Mutating a minibinder against an SRPBCC domain-containing protein

The binder covers two neighbouring surfaces of this Sediminivirga luteola protein: a helical patch with exposed tryptophans, and a stretch of sheet carrying threonines, a tyrosine and several arginines. Nothing here is measured in a lab; the structures are computed, and each effect is called from the predicted quality of the interface.

Target sequence: MLDPQEATGRSWEEWRAYLDSVGARDLDHAAIAKRIVQDHPEVSGWWAQGLTVSYERIIGRRLPGQRTDGTFTVSASRVVAGERPEVRDRAGRMLLSEGGIGGKVFAGGPRTTDTPVRSYWRHAFDDGSRVSVGVEDAGPGKVKVAVEHERLLTPEDRELLRGAWKDFLARL

Starting binder, 80 residues: DDYFDLDFDDDDFTDPRAQYVKELAIRFFRRQGIDLKKVSGERLAKIKAIIREAKYQARNYPEYYTKELLYDFLSFELNR

In silico complex, binder last:
């Protein structure tokens, strides 16, 4: 549960009461966030978004993993032995050998990127979803592998892919 | 292969969360069709201020950070 007291000067209970009082239940995401900053100009855009998302979850308008555009995301991570580019490349080879994951089929080709802090492997799927596998240092001889699979269309796809990605990370 | 970096005077490569937030934000803006190599003046300053705010919030309130919140914030600030 979001605790906005320190950052905004109000408790979550106070924010919820305010949002109920302005009829936020009948506003879309952008309108709620805009109304917060209009009525409370001292609140940052960051916390306006955090308050909006928390409100949407409480009123049942936002499901687990659901983005503002209505699509679903899977996030999963695991710490494994190895070095960033080696583990990124191993993960990519394993995924390519299977042609996809969880019944989703890769489309096009993979893309790799290295930044000062992460090694990435990314791929699109034929349903328009996409994955980013990011690998970062996690101490001597260890890395954290983080998967983000975005633009899944249904909560059922999200649940299935959540399991599939956890199984993949366990094999890595 | 699509990495592009913006130069910030406050970059701290020993703070991987802040650097990751910067990476995600740069990628987000490029996916919106913004050519960050050509942006300048007030628009560049606005984009850098948005990224600095995200880095600050993710560093200071890490327990409330998500990529979902980050992307909602970036979209909101870019368009207001």
């Amino acid at each position: 549960m979001l605790d906005p007291q320190e950052a905004t000067g109000r408790s979550w209970e106070e924010w919820r009461a305010y949002l109920d009082s302005v009829g936020a239940r009948d506003l879309d995401h952008a309108a709620i966030a805009k109304r917060i900053v209009q009525d409370h100009p001292e609140v940052s855009g960051w916390w306006a978004q955090g308050l909006t998302v928390s409100y949407e979850r409480i009123i049942g308008r936002r499901l687990p993993g659901q983005r503002t555009d209505g699509t679903f995301t899977v996030s999963a991570s695991r710490v494994v032995a190895g070095e960033r580019p080696e583990v990124r490349d191993r993960a990519g080879r394993m995924l390519l050998s299977e042609g996809g994951i969880g019944g989703k089929v890769f489309a096009g080709g993979p893309r790799t990127t290295d930044t000062p802090v992460r090694s990435y492997w990314r791929h699109a799927f034929d349903d328009g979803s996409r994955v980013s596998v990011g690998v970062e240092d996690a101490g001597p001889g260890k890395v954290k592998v983080a998967v983000e699979h975005e633009r899944l269309l249904t909560p059922e796809d999200r649940e299935l892919l959540r399991g599939a990605w956890k199984d993949f990370l366990a094999r890595l | 292969d699509d990495y592009f970096d913006l130069d910030f005077d406050d970059d701290d490569f020993t703070d991987p969360r802040a650097q990751y937030v910067k990476e995600l934000a740069i990628r987000f803006f490029r996916r919106q069709g913004i050519d960050l190599k050509k942006v300048s003046g007030e628009r560049l300053a606005k984009i850098k201020a948005i990224i600095r705010e995200a880095k600050y919030q993710a560093r200071n309130y890490p327990e409330y950070y998500t990529k979902e919140l980050l992307y909602d914030f970036l979209s909101f600030e870019l368009n207001r």

The starting design is the first running best. All mutations are in the binder.

The first mutant is p.Asp1Met+p.Glu77Met. Asp1 makes a backbone hydrogen bond with target Thr113, and Glu77 grazes target Gly45. Built from the running best, this variant is predicted to be much the weaker binder. Met1 finds no lasting partner, Met77 stays peripheral, and binder Phe13 leaves target Pro116. The N-terminal loop may have lost an anchor.

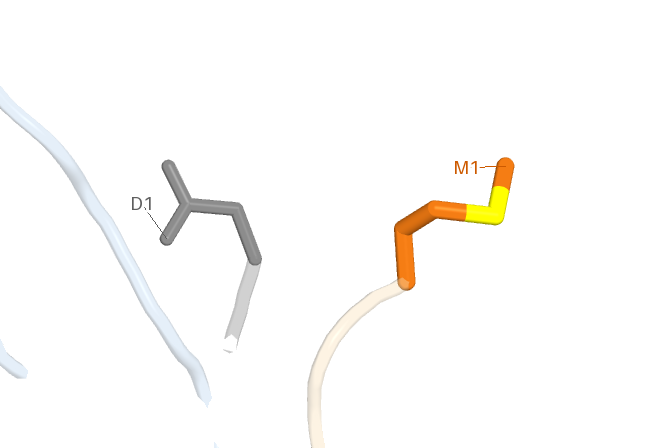
p.Asp1Met, with the old binder overlaid on the new pose and no target residue near enough to draw; close-ups show old side chains gray, new ones orange and target residues blue. The close-ups each come from a single predicted structure, whose polar contacts are dashed; the discussion ignores those that don't recur across predictions.

In p.Tyr20Ile+p.Tyr65Phe+p.Phe73Gln, Tyr20 starts against target Arg118 and Tyr120, Tyr65 against target Trp46, and Phe73 against target Gly45 and Trp46. Next to the running best, the mutant is predicted to bind far worse. It cannot be placed reliably. Removing aromatic rings from both surfaces at once is a plausible cause.

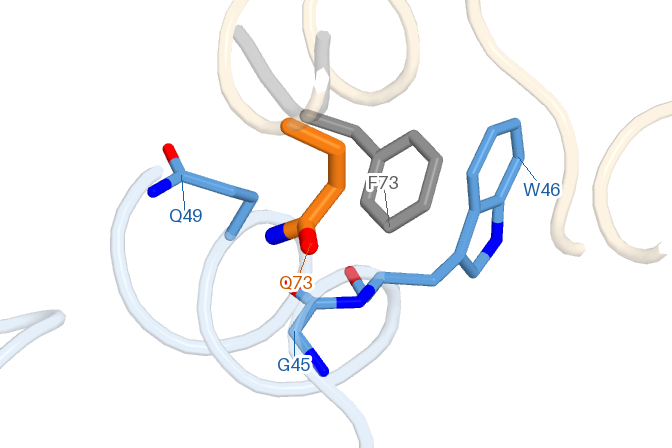
p.Phe73Gln, overlaid on the earlier pose, with target Gly45, Trp46 and Gln49.

Next comes p.Glu23Trp+p.Tyr64Asn+p.Lys67Met. Glu23 hydrogen-bonds to target Thr115 and Tyr120, Tyr64 touches target Leu2, Asp3 and Trp47, and Lys67 pairs with target Glu148. These mutations yield a binder expected to grip much less firmly. Trp23 keeps the Tyr120 bond but loses Thr115, Asn64 touches only Leu2, and neutral Met67 cannot form the salt bridge. The lost polar pairings may explain the drop.

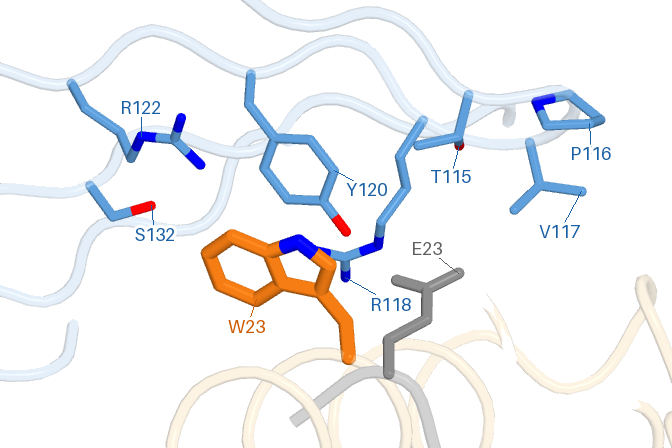
p.Glu23Trp among target Thr115, Arg118, Tyr120, Arg122 and Ser132.

In p.Arg27Phe+p.Arg31Asp+p.Tyr64Asn, the old arginines in helix 1 face like charges, Arg27 at target Arg122 and Arg31 at target Arg130, while Tyr64 lies by the target's N-terminus and Trp47. This variant is the stronger binder in the prediction and becomes the running best. Phe27 rests on target Tyr120, Asp31 forms a salt bridge with Arg130, and Asn64 touches target Leu2 and Trp47. Relief of repulsion is the likely benefit. Asn64 now appears in both a loss and a gain, so its own effect is unclear.

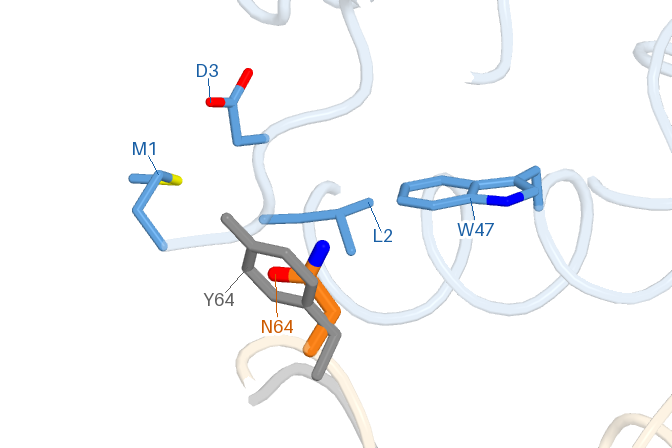
p.Tyr64Asn beside target Met1, Leu2, Asp3 and Trp47.

The mutant p.Tyr20Arg+p.Phe27Arg replaces rings that contact target Arg118 and Tyr120, respectively. Against the running best, its modelled binding is far worse. Arg20 and Arg27 reach target Glu148 and Glu150, but Arg20 also sits near target Arg118, and Arg27 near target Arg122 and Arg130. Binder Glu23 loses target Thr115. The new salt bridges apparently cannot offset the repulsion and lost rings.

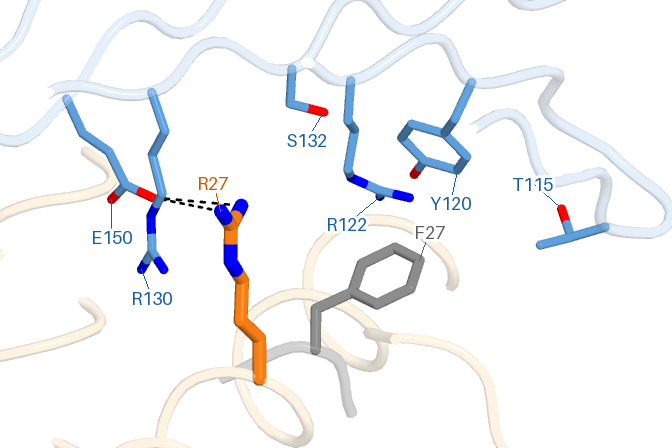
p.Phe27Arg with target Tyr120, Arg122, Arg130 and Glu150.

In p.Gln57Leu+p.Asp72Lys, Gln57 lies against target Trp46 and hydrogen-bonds to Trp47, while Asp72 touches target Gln49 and hydrogen-bonds to Thr68. The pair yields a far looser predicted grip, with no dependable binding mode. Leucine's side chain cannot hydrogen-bond, and lysine adds length and reverses a charge; either could be responsible.

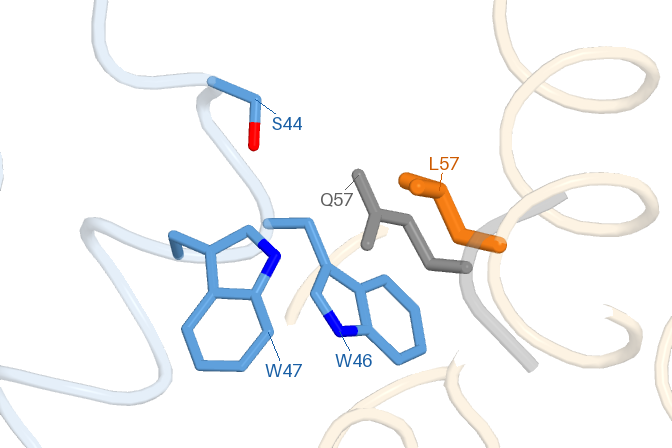
p.Gln57Leu, overlaid on the earlier pose, with target Ser44, Trp46 and Trp47.

Next is p.Asp1Ser+p.Phe73Val. In the running best, Asp1 engages target Arg111, Thr112 and Thr113 and pairs with Arg122, and Phe73 covers target Gly45 and Trp46. The variant is computed to be much the weaker binder. Ser1 lets go, Val73 touches Trp46 and Gln49 but not Gly45, and binder Gln57 and Tyr61 lose their contacts with target Trp47. Both surfaces seem to suffer.

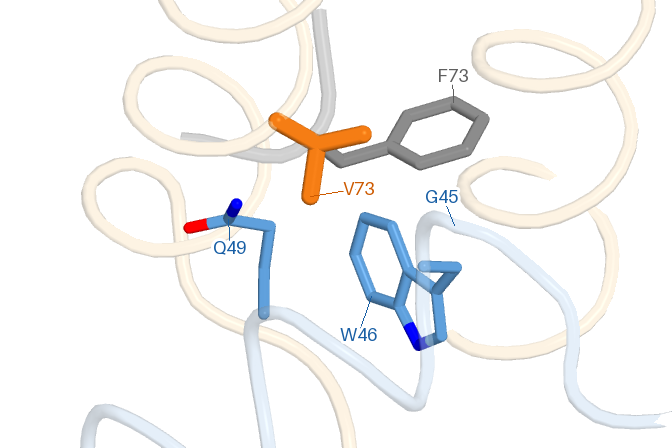
p.Phe73Val with target Gly45, Trp46 and Gln49.

In p.Glu53Asp+p.Phe73Ile, Glu53 only brushes target Ser44, and Phe73 again starts on Gly45 and Trp46. Beside the running best, this mutant is predicted to bind far worse, and its placement is uncertain. Since Glu53 contributes little contact, suspicion falls on losing the flat ring at 73, although the shorter acid could also disturb helix 2.

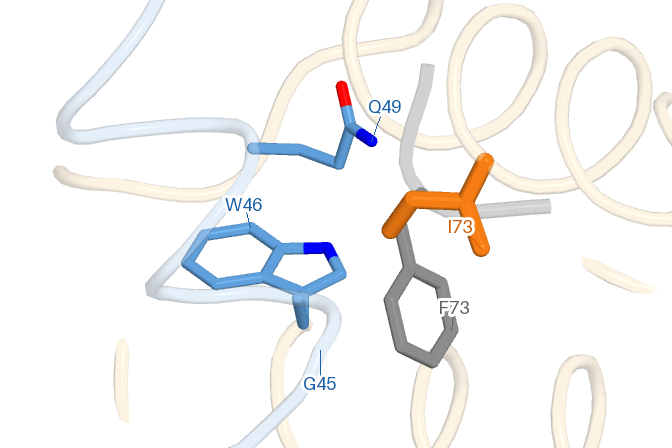
p.Phe73Ile with target Gly45, Trp46 and Gln49.

For p.Gln32Glu+p.Asp72Ser+p.Phe76Trp, Gln32 begins without a regular partner, Asp72 contacts target Gln49 and Thr68, and Phe76 lies across target Ala33, Val37, Gly45 and Gln49. The mutations yield a firmer predicted grip and are carried forward. Glu32 pairs with target Arg151, Ser72 hydrogen-bonds to target His29 and Gln49, and Trp76 covers target Ala30, Ala33, Lys34 and Gln49. Small alanines plausibly leave room for the broad indole, but any of the three mutations could supply the gain.

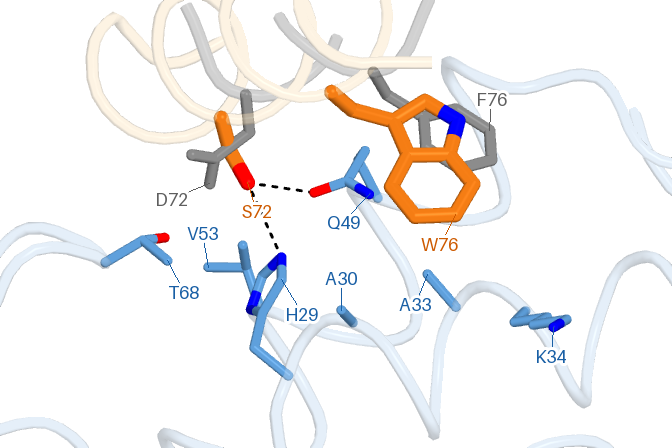
p.Phe76Trp+p.Asp72Ser with target His29, Ala30, Ala33, Lys34 and Gln49.

In p.Tyr20Phe+p.Glu23Gln+p.Leu69Ile, Tyr20 touches target Arg118 and Tyr120, Glu23 hydrogen-bonds to target Thr115 and Tyr120 and pairs with Arg118, and Leu69 meets target Trp46, Gln49 and Gly50. Built from the new running best, this is predicted to be much the weaker binder. Phe20 moves to target Glu148, Gln23 trades its former bonds for one to target Arg122, and Ile69 loses Gln49. Without the hydroxyl and the charge, helix 1 seems to shift along the sheet.

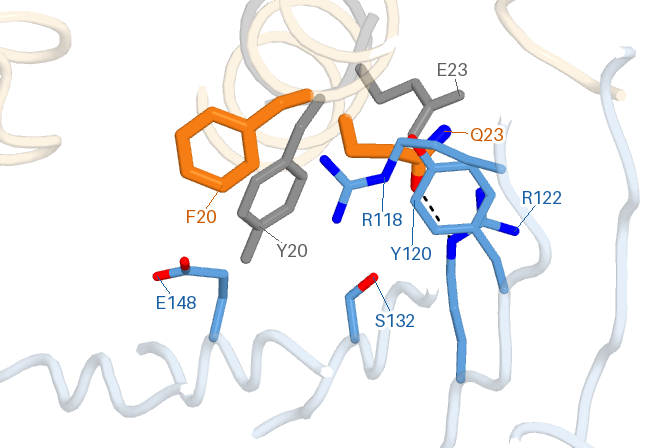
p.Glu23Gln+p.Tyr20Phe, with the old binder overlaid on the new pose, near target Arg118, Tyr120, Arg122 and Glu148.

The mutant p.Tyr3Ser+p.Phe27Gln alters Tyr3, which lies on target Thr113 and Thr115, and Phe27, which spans target Thr113, Tyr120 and Arg122. Its computed binding is far worse than that of the running best. Neither new residue holds a contact, and binder Asp1 and Asp2 lose their bonds to Thr113 and Arg122. Smaller polar side chains probably cannot cover this sheet as the rings do.

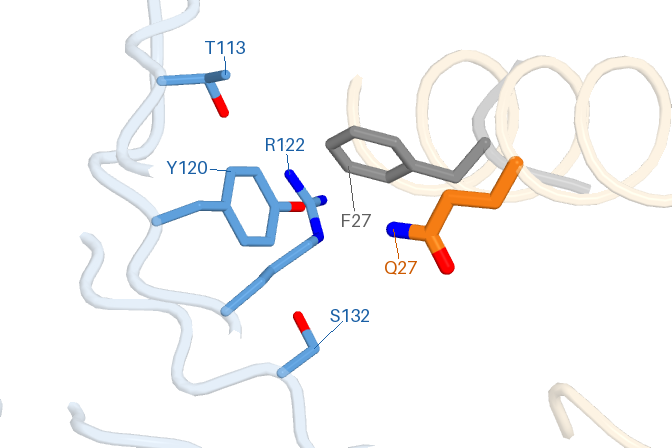
p.Phe27Gln with target Thr113, Tyr120, Arg122 and Ser132.

In p.Tyr71His+p.Phe73Leu, Tyr71 leans on target Arg67, and Phe73 on target Gly45 and Trp46. The result is a binder expected to grip far less firmly. His71 disengages, and Leu73, like valine before it, reaches Trp46 and Gln49 but misses Gly45. A flat ring may fit better over glycine, which has no side chain. The binder's N-terminal loop also loses contacts, for no evident local reason.

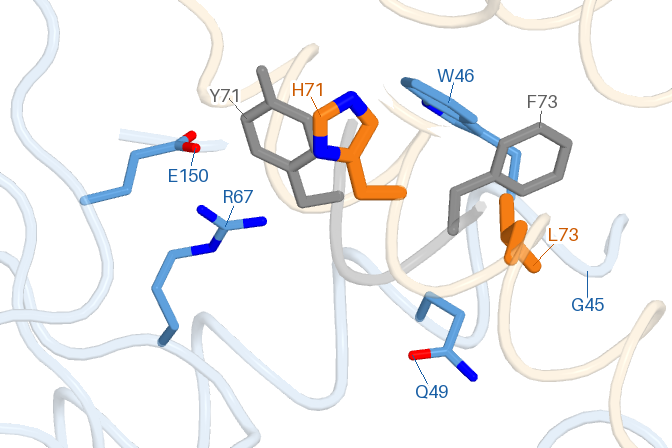
p.Phe73Leu+p.Tyr71His with target Gly45, Trp46, Gln49 and Arg67.

Next is p.Asn60Arg+p.Glu63Ala. Asn60 has no consistent target contact, and Glu63 just skims target Met1. This variant is modelled as the stronger binder and becomes the running best. Arg60 forms a salt bridge with target Glu6, while Ala63 stays clear of the target. The added charge pair is a likely reason, though removing a nearby acid may also help.

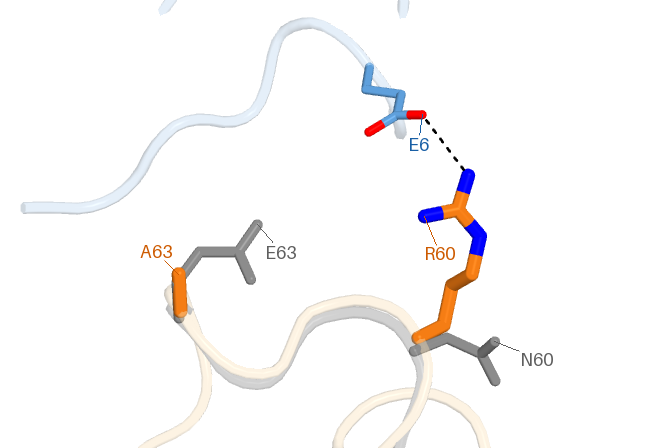
p.Asn60Arg+p.Glu63Ala with target Glu6.

In p.Glu68Arg+p.Tyr71Ile, Glu68 touches target Val53 and pairs with target Arg57 and Arg62, while Tyr71 rests against target Arg67. Next to the running best, predicted binding is far worse, and no trustworthy arrangement emerges. Arg68 would bring positive charge into an arginine cluster, and isoleucine offers Arg67 no ring to lie against.

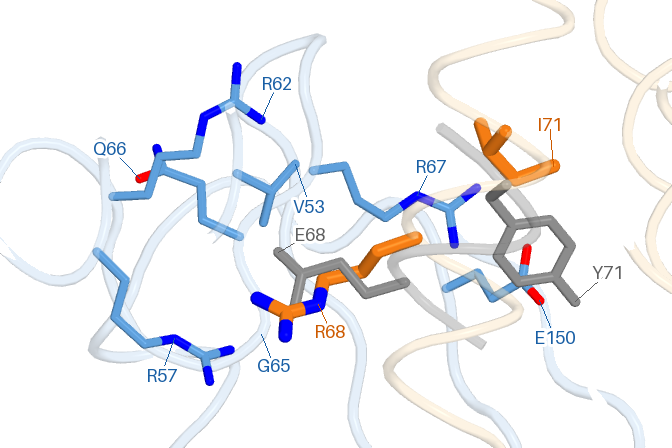
p.Glu68Arg+p.Tyr71Ile with target Val53, Arg57, Arg62 and Arg67.

The mutant p.Ala54Leu+p.Tyr65Arg changes two neighbours of target Trp46: Ala54 is at the edge of contact, and Tyr65 sits against it. It yields a much looser predicted grip, again without a reliable placement. Leucine may crowd the tryptophan, or arginine may be a poor substitute for the tyrosine ring.

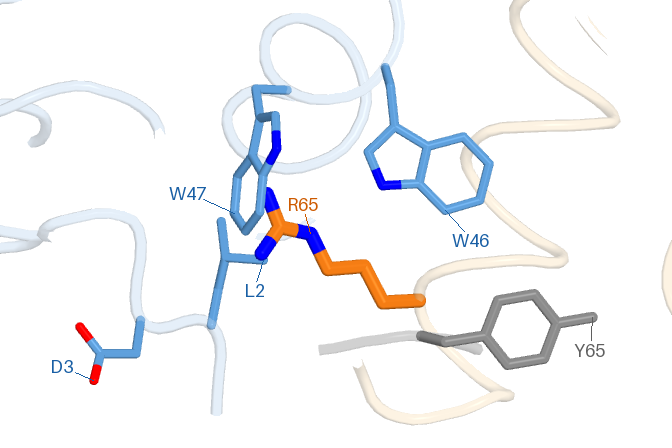
p.Tyr65Arg, overlaid on the earlier pose, with target Leu2, Asp3, Trp46 and Trp47.

The overall best carries p.Arg27Phe+p.Arg31Asp+p.Gln32Glu+p.Asn60Arg+p.Glu63Ala+p.Tyr64Asn+p.Asp72Ser+p.Phe76Trp. It is predicted to bind far better than the start, and its modelled interface is confident.

Final binder: DDYFDLDFDDDDFTDPRAQYVKELAIFFFRDEGIDLKKVSGERLAKIKAIIREAKYQARRYPANYTKELLYSFLSWELNR

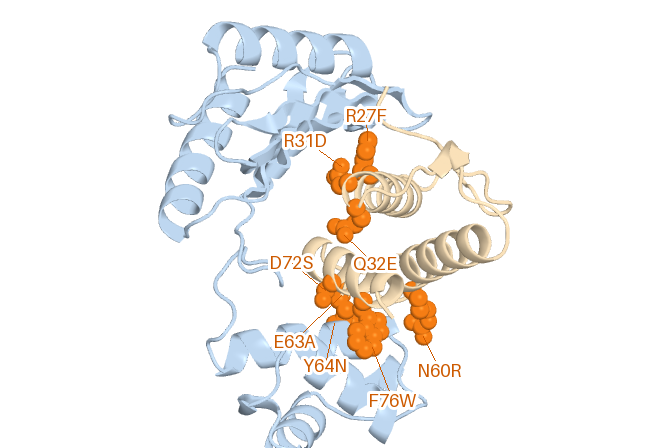
The final complex, with the target pale blue, the binder pale orange and side chains that differ from the start as orange spheres.

Because every mutant combines mutations, the preferences of single positions remain inferences. On the helical patch, the predictions favor enclosing target Trp46 with binder Tyr65, Leu69, Leu70 and Phe73, with Gln57 hydrogen-bonding to target Trp47. Every mutant that replaces Phe73 fares far worse. Nearby, they favor a large aromatic at 76 over the target's alanines and a small hydrogen-bonding residue at 72.

On the sheet, they favor rings at binder positions 3, 20 and 27, glutamate at 23 for target Thr115 and Tyr120, and an acidic N-terminus. Across the interface, the favored charges complement the target: Asp31 for its Arg122 and Arg130, Glu68 for its Arg57 and Arg62, Arg60 for its Glu6, and Lys67 for its Glu148. The predictions argue against positive charge facing the arginine clusters, added bulk at 23 or 54, and smaller or aliphatic replacements for the rings at 3, 20, 27, 71 and 73.